# A minibinder against a HEPN domain-containing protein

The surface this binder covers runs across several target helices and onto an arginine-bearing tail, mixing hydrophobic patches with charged side chains. It belongs to a HEPN domain-containing protein from Methylobacteriaceae, of which the sequence here may be a single domain.

Target sequence: MPRKLPGPMIDGLMAVSEQLAHASGSMGVRQASMRRGVSSAYYALFHALCTLCADELVGWSKKGSLPPIYRSLDHGLVSKKLRSQEARLIDPAIETIGALFQNLQEKRHAADYAPPSALFSRTEALALIDEARDAITLIEGLDAKARLDLAILLLARPRAA

The starting binder has 63 residues, forming three helices and a trailing loop: SDLEKLKELLQKFNDTGVMTDEDKIEFRSLLRKLVDEAPDESAENDVFDIVRTDLSGAGFISR

The two are predicted to dock like this:
């Protein structure tokens, strides 16, 4: 029933994020590396959602489908959709995925844009990386109906208010 | 045609605000068939552009 998402990119981004969180060197190098690790973990999770959509809707063997799906999923709208009433009706796990996604999105924004500082300890960076891994594991645990429902939800554009 | 069926399904969704489980399965089947039959990336992108445009009327909006 659990299904690993296809392709090596998710695992690669998670491995890169962990390596960066463990980087040695000056305080500046360590902080820059930890910020990059947090950002990479966020993108691993975002890529996982794109991969779910591509695999569920058109099949992973059709590898050309990933770029149009990447262009269709909006970073800001994904968080809103995962936290929606519609998402809660699909599977309770999606509420947890959404909370983790939102936290990672906020931390990635800080990692990318915050002024120089000791923004993350190694412990904090590793915890955020674990959150991304947990969210990806939850995505892989969704049953077939939940996967299709989620893929359609993520692909649909919201109506103008 | 498959494209016409896809547009019809999306119009039904826009009209009702609901996709049934059967509708979702049909949507996936039609999308996959049209993408598989597309001769190049441009034709594939056109299929996704239709979905992006027409699925935007779906009742997934929380306003």
């Amino acid at each position: 029933m659990p299904r690993k998402l296809p392709g090596p990119m998710i695992d690669g981004l998670m491995a890169v994020s962990e390596q960066l969180a463990h980087a040695s060197g000056s305080m500046g190098v360590r902080q820059a590396s930890m910020r990059r690790g947090v950002s990479s973990a966020y993108y691993a999770l975002f890529h996982a959602l794109c991969t779910l959509c591509a695999d569920e809707l058109v099949g992973w063997s059709k590898k050309g489908s990933l770029p149009p799906i990447y262009r269709s999923l909006d970073h800001g709208l994904v968080s809103k959709k995962l936290r929606s009433q519609e998402a809660r009706l699909i599977d309770p796990a999606i509420e947890t995925i959404g909370a983790l996604f939102q936290n990672l999105q906020e931390k990635r924004h800080a990692a990318d844009y915050a002024p120089p500082s000791a923004l993350f300890s190694r412990t904090e960076a590793l915890a955020l990386i674990d959150e991304a891994r947990d969210a990806i594991t939850l995505i892989e645990g969704l049953d077939a109906k939940a996967r299709l429902d989620l893929a359609i939800l993520l692909l649909a554009r919201p109506r103008a208010a | 045609s498959d494209l016409e069926k896809l547009k019809e399904l999306l119009q039904k969704f826009n009209d009702t605000g609901v996709m049934t489980d059967e509708d979702k399965i049909e949507f996936r089947s039609l999308l996959r068939k049209l993408v598989d039959e597309a001769p190049d990336e441009s034709a594939e992108n056109d299929v996704f552009d239709i979905v992006r445009t027409d699925l935007s009327g779906a009742g997934f909006i929380s306003r």

All structures and effects on binding described here come from computation, not experiment. Each candidate is built from, and compared with, the working design, meaning the best one so far.

## The target's tail and the binder's loop

The first candidate carries N14L and is less likely to bind, by the model. Asn14, in binder helix 1, hydrogen-bonds through its backbone to target Arg159, whereas leucine keeps no steady contact. Leucine has the same backbone atoms, so the loss may reflect a local shift in position.

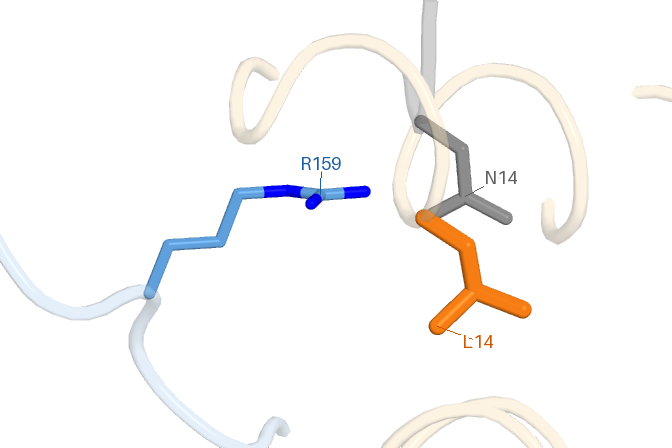
N14L beside target Arg159, with the old side chain gray, the new one orange and the target blue. Each close-up shows one of several predicted models, with close polar atoms joined by dashes; some don't hold up in repeat predictions, and the text doesn't count them.

Combining S56G, G57A, F60Y and I61P in the binder's trailing loop also has a negative predicted effect. Phe60 packs against target Glu86, Ile152 and Leu153, but the tyrosine moves to Leu77, Arg157 and Pro158. Proline gives up Ile61's packing on target Arg159, while positions 56 and 57 remain marginal. The loop sits differently, though no single change can be blamed.

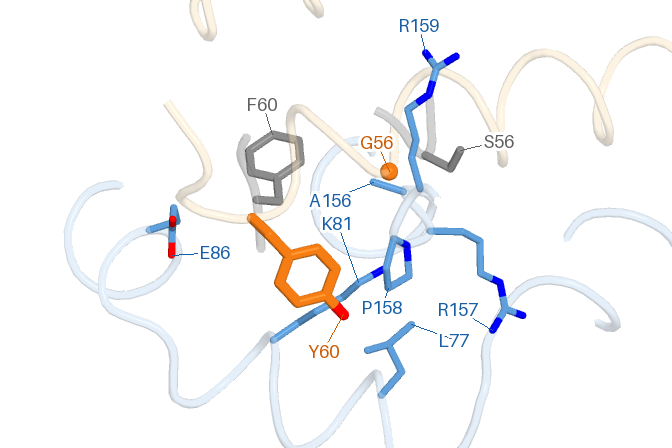
F60Y and S56G among target Leu77, Lys81, Glu86 and Ala156 through Arg159.

## The face of binder helix 2

With K24M, L31F, G57S and I61A, the model finds binding far less likely. It cannot place the binder reliably, so there are no new contacts to inspect. In the working design, Lys24 lies against target Leu148 and Ile152 and forms a salt bridge with Asp149, which methionine cannot do. The other changes disturb Leu31, resting on target Val58, and the loop near Arg159.

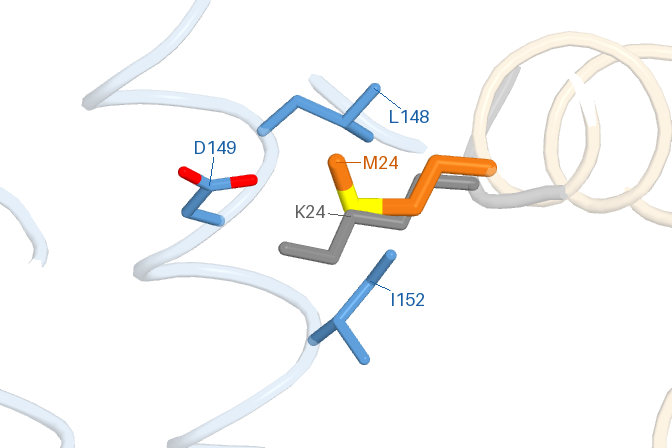
K24M laid onto the earlier design's pose, near target Leu148, Asp149 and Ile152.

K24I alone has a strongly negative predicted effect. Again no dependable complex emerges, and here one change is responsible. Lysine probably suits the site because its flexible hydrocarbon stem covers target Leu148 and Ile152 while its charged tip reaches Asp149. Isoleucine offers only a short, branched hydrophobic group.

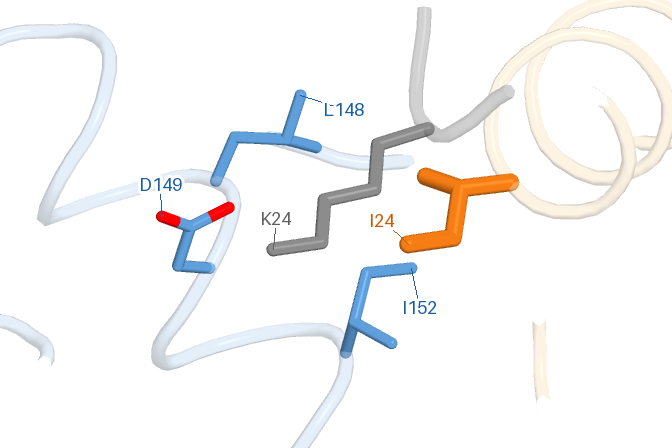
K24I with target Leu148, Asp149 and Ile152.

R28S makes the binder less likely to bind, by the model. One turn along helix 2, Arg28 pairs with target Glu56 and packs against Leu57 and Leu148. Serine hardly reaches any of them. Binder Glu44 and Asn45 gain contacts with target Gly64 and Pro68, but these apparently do not make up for the lost charge and reach.

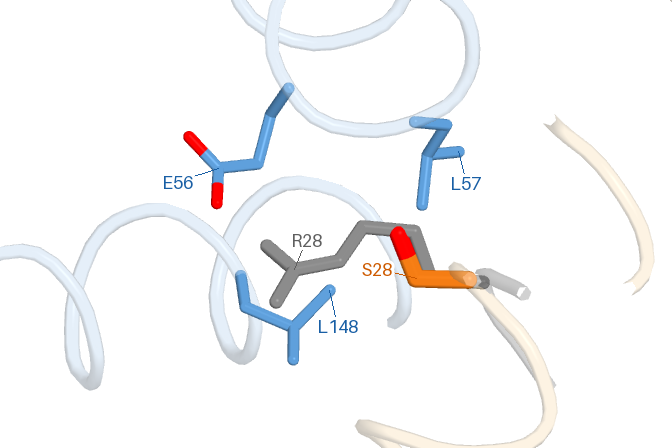
R28S with target Glu56, Leu57 and Leu148.

For M19Y, R28Y, V35P and N45R together, the predicted effect is strongly negative. The binder has no trustworthy placement. Tyrosine removes Arg28's charge pairing and replaces loop residue Met19 on target Ile152. Proline may distort helix 2 near target Val58, and Arg45 in helix 3 could face a like charge in target Arg71. Any of these could contribute.

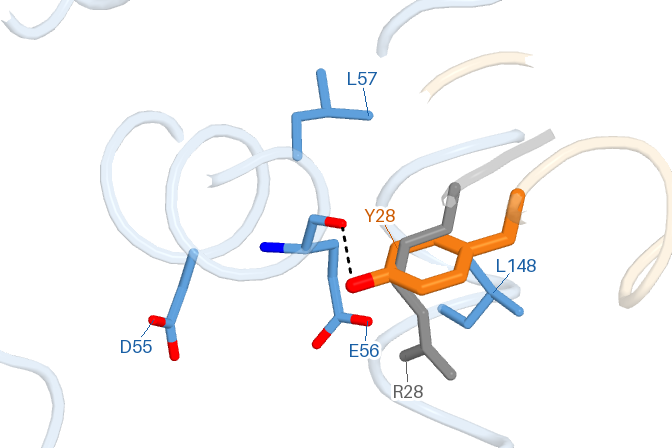
R28Y with target Asp55, Glu56, Leu57 and Leu148.

A candidate bearing K24T, L31H, R32K and E44Q is much less likely to bind, by the model. Its position on the target is unresolved. Threonine cannot form Lys24's salt bridge, and both binder residues lying on target Val58, Leu31 and Arg32, are altered. Glu44 only grazes target Gly64 and Ser65 beforehand. The result agrees with K24I without isolating position 24.

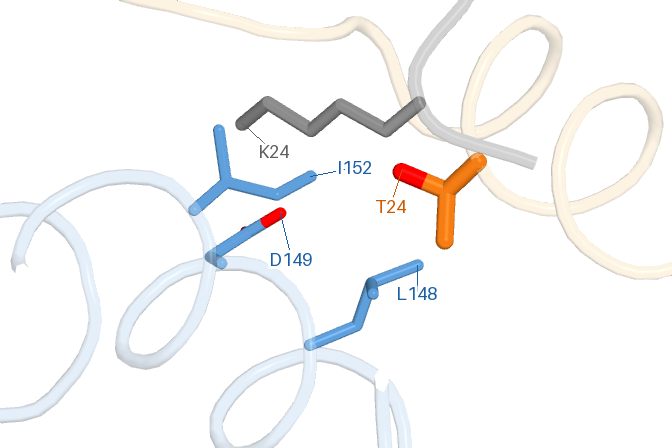
K24T with target Leu148, Asp149 and Ile152.

K24Q, R52E, L55V and I61V likewise give a large negative predicted effect. No reliable arrangement is found. Glutamine retains some of lysine's length but lacks its charge. The valines shorten loop side chains that pack on target Leu155, Ala156 and Arg159, and R52E reverses a helix 3 charge loosely adjoining target Ser72 and Arg157.

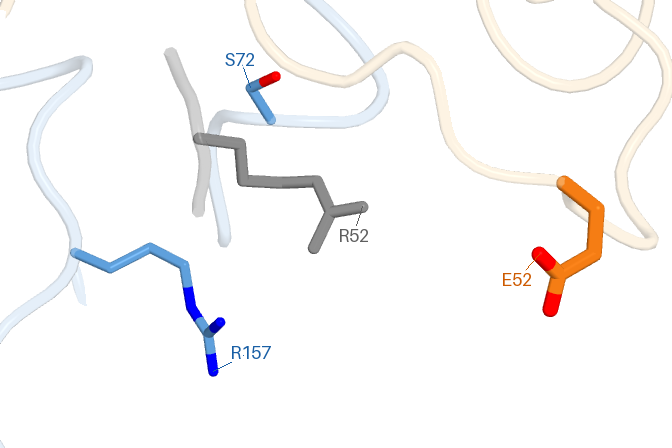
R52E laid onto the earlier design's pose, near target Ser72 and Arg157.

## Binder loops and helix 3

R63M leaves the predicted likelihood of binding essentially unchanged. Neither arginine nor methionine at the binder's C-terminus holds a steady target contact, which fits the result. Binder Arg52 gains packing on target Ser72, to no evident benefit, and the change is not kept.

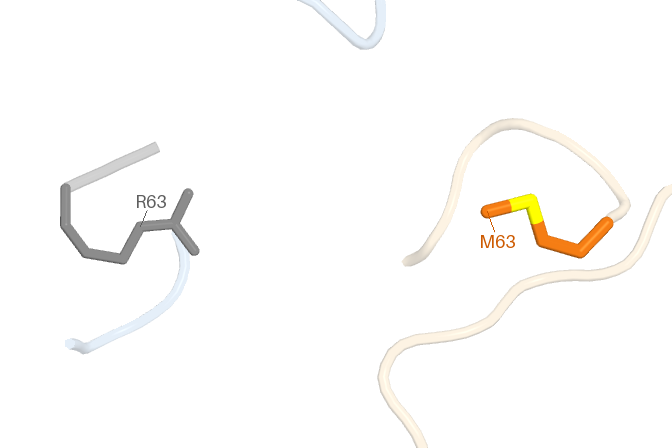
R63M with the old binder laid onto the new pose, and no target residue close enough to draw.

The predicted effect of M19F is also about neutral. Both side chains reach from the loop after helix 1 to target Ile152, suggesting that either hydrophobic shape serves. Binder Arg52 gains contact with target Ser72, while binder Leu55 loses target Leu155. The working design retains methionine.

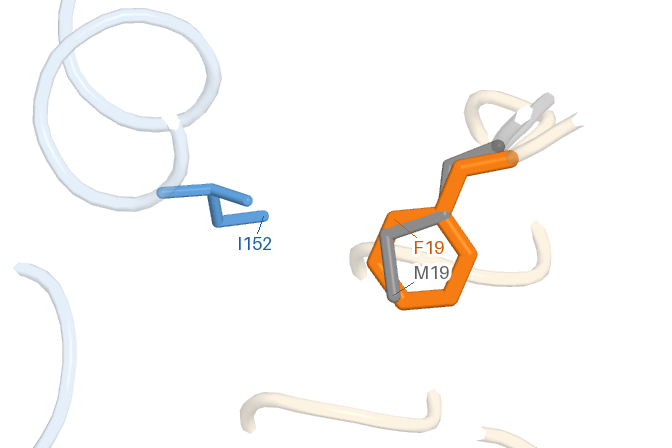
M19F with target Ile152.

With F48L, the binder is more likely to bind, by the model. Leucine in helix 3 covers the same target residues as phenylalanine: Ser65, Pro68 and Ile69. Elsewhere, binder Arg32 gains a hydrogen bond to the backbone of target Asp55, and binder Glu41 and Glu44 pack on target Gly64. The smaller side chain may let this edge settle closer. This candidate becomes the working design.

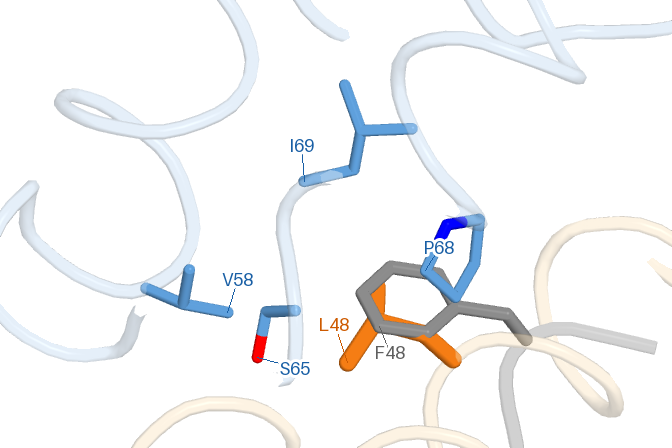
F48L with target Val58, Ser65, Pro68 and Ile69.

Adding F13T, R32W, E41D and S56H has a strongly negative predicted effect. Arg32 hydrogen-bonds to the backbone of target Asp55, Glu56 and Leu57; tryptophan keeps the latter two bonds and still packs there. Thr13 loses a faint contact with target Ala156, Asp41 withdraws from Gly64, and His56 trades Arg157 for Arg159. Binder Asn14 also loses its hydrogen bond. These scattered differences do not clearly explain so large a drop.

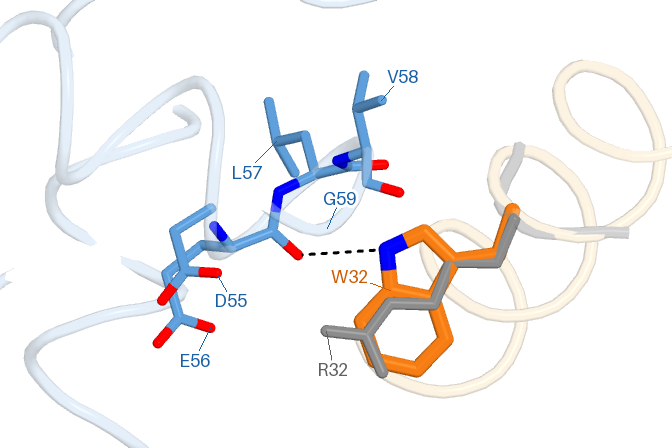
R32W with target Asp55 through Gly59.

F60Y by itself is predicted to make little difference. The binder's loop ring stays on target Leu153 and exchanges Ile152 for Ala156. The added hydroxyl seems to bring no advantage in this setting, and the change is set aside.

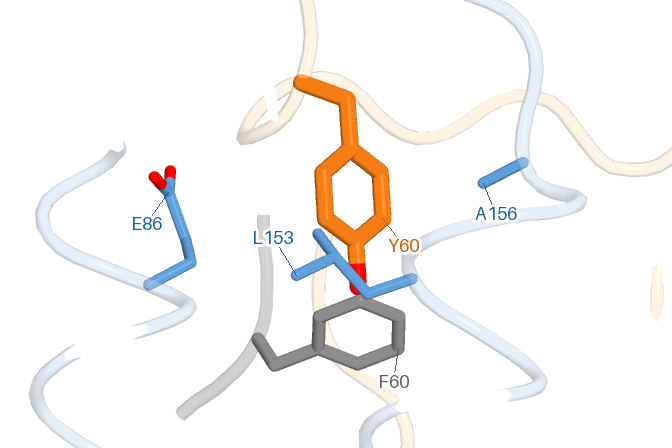
F60Y with the old binder laid onto the new pose, near target Glu86, Leu153 and Ala156.

The model rates a candidate with S1D, E44Y, L48F and F60K as less likely to bind. Tyr44 still packs on target Gly64 but loses glutamate's hydrogen bonds to the Gly64 and Ser65 backbone. Lys60 abandons the hydrophobic target pair Ile152 and Leu153. Phe48 trades target Ile69 for Val58, and position 1 stays out of contact. The losses at 44 and 60 are plausible causes, but neither is isolated.

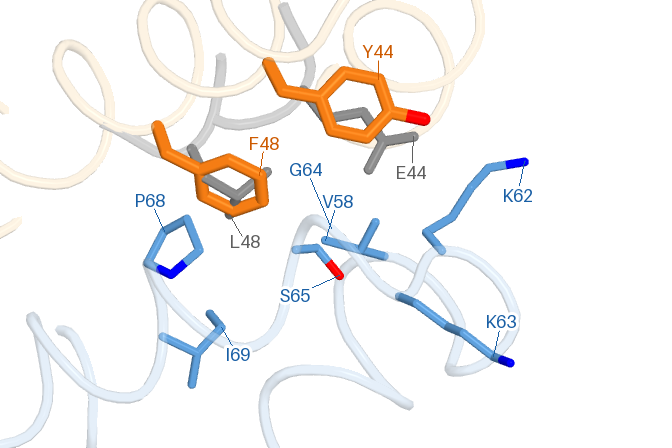
L48F and E44Y with target Val58, Lys62 through Ser65, Pro68 and Ile69.

For K24A, I25E, E44Y and L48F, the predicted effect is large and negative. The model finds no convincing complex. Alanine removes both Lys24's packing and its salt bridge, while Glu25 puts a charge near target Leu148. The two helix 3 changes also occur in the preceding, milder case, which casts suspicion on the helix 2 pair.

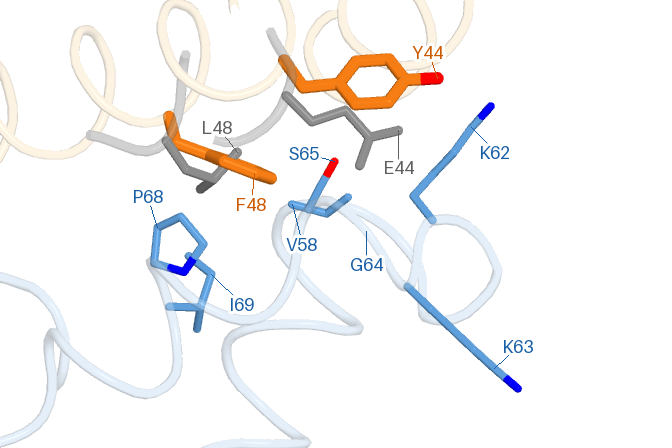
L48F and E44Y near target Val58, Lys62 through Ser65, Pro68 and Ile69.

I25M, E41F, E44K and R52Y together make binding far less likely, by the model. Lys44 loses glutamate's hydrogen bonds to the target backbone. Tyr52 keeps packing on target Ser72 but loses Arg71 and the backbone hydrogen bond to Arg157. Phe41 shifts from target Gly64 to Pro68, and Met25 remains peripheral. A salt bridge from binder Asp36 to target Lys62 also disappears, so the loss of polar contacts may matter collectively.

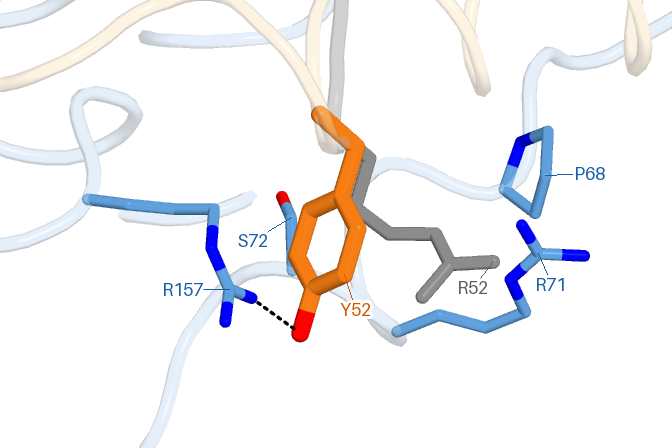
R52Y with target Pro68, Arg71, Ser72 and Arg157.

## Around target Arg71 and Arg159

The combination N45D, L48F, F60Y and S62E has a positive predicted effect. In helix 3, Asp45 exchanges asparagine's contacts with target Gly64 and Pro68 for a salt bridge with Arg71. Phe48 covers target Leu66, Pro68 and Ile69. In the loop, Tyr60 leaves target Ile152 and Leu153 for Lys80, Lys81, Ser84, Glu86 and Pro158. Position 62, previously free, now packs on Pro158, and both it and Tyr60 form backbone-to-backbone hydrogen bonds with target Arg159.

Since F60Y alone is neutral and F48L helps earlier, these positions seem to depend on their surroundings. No one change earns the credit, and all four enter the working design.

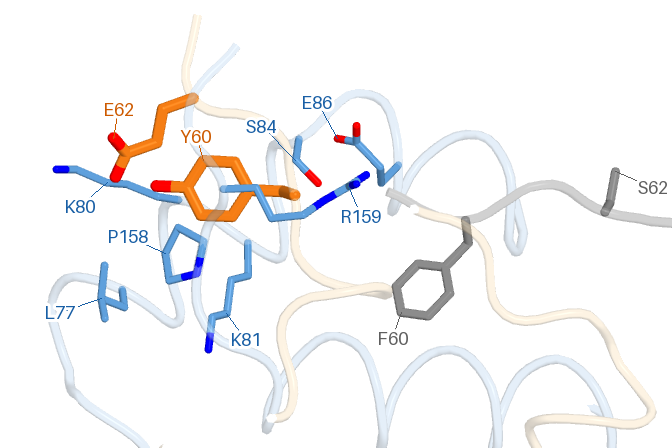
F60Y and S62E with the old binder laid onto the new pose, near target Leu77, Lys80, Lys81, Ser84, Glu86, Pro158 and Arg159.

With M19F, I25L, F48I and S56G, binding becomes less likely, by the model. Phe19 still meets target Ile152 and Leu25 only skims Leu148, but Ile48 loses Leu66. Gly56 gives up serine's packing on target Arg157 and its backbone hydrogen bond to Arg159. Binder Thr53 and Leu55 also lose hydrogen bonds to Arg157, suggesting a looser hold on the tail despite a new salt bridge there from binder Asp49.

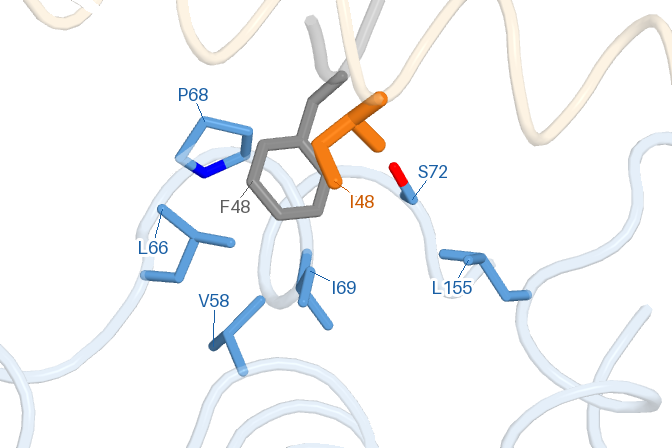
F48I with target Val58, Leu66, Pro68, Ile69, Ser72 and Leu155.

On its own, S56G has a strongly negative predicted effect. Glycine again merely brushes the target's tail, and binder Val35, Phe48 and Glu62 lose packing on target Lys63, Leu66 and Pro158, respectively. Its flexibility may unsettle the loop. The contacts do not explain why the drop exceeds that of the preceding combination.

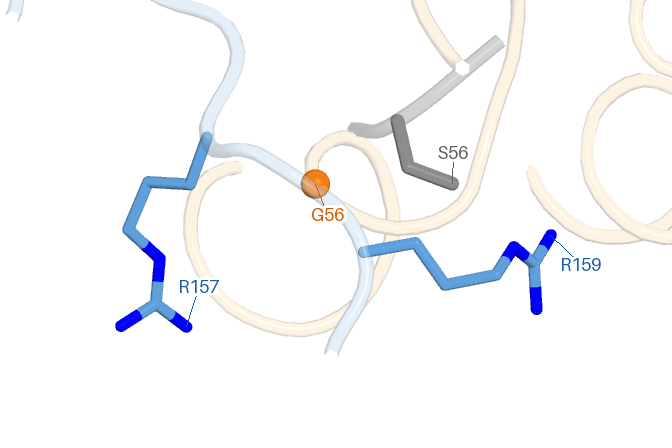
S56G with target Arg157 and Arg159.

## What this target wants from a binder

The best design overall comes from N45D, L48F, F60Y and S62E. Because Phe48 is restored, it differs from the start only by N45D, F60Y and S62E. It is far more likely to bind than the starting design, by the model, and its predicted interface is confident.

Its sequence is: SDLEKLKELLQKFNDTGVMTDEDKIEFRSLLRKLVDEAPDESAEDDVFDIVRTDLSGAGYIER

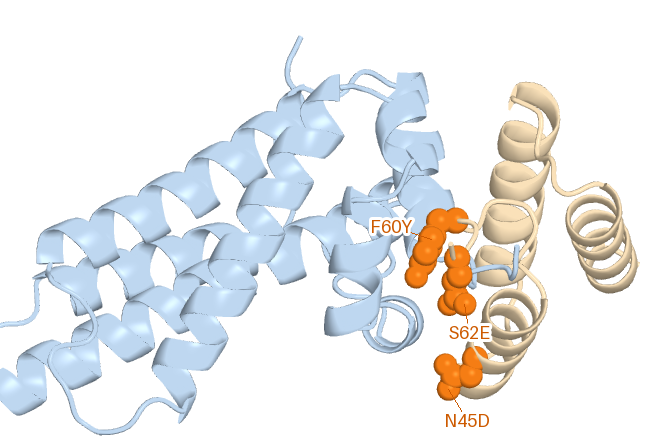
The whole final complex, with the target pale blue, the binder pale orange and side chains that differ from the start as orange spheres.

On binder helix 2, the predictions favor long, positively charged side chains that both pack and pair: Lys24 with target Asp149, and Arg28 with Glu56. Every candidate replacing Lys24 loses a reliable placement, although only isoleucine is tested alone. Around these, hydrophobic residues at 19, 27, 31 and 55 cover target Ile152, Val58 and Leu155, while Arg32 hydrogen-bonds to the target backbone.

On helix 3, they favor leucine or phenylalanine at 48, depending on context, against target Pro68 and Ile69. Acidic residues at 44 and 45 meet target Lys63 and Arg71, though their individual contributions are untested.

The favored trailing loop follows target Arg157 through Arg159 with backbone hydrogen bonds, keeping Ser56 and combining Tyr60 with Glu62. The predictions most clearly discourage replacing Lys24, shortening Arg28 and putting glycine at 56.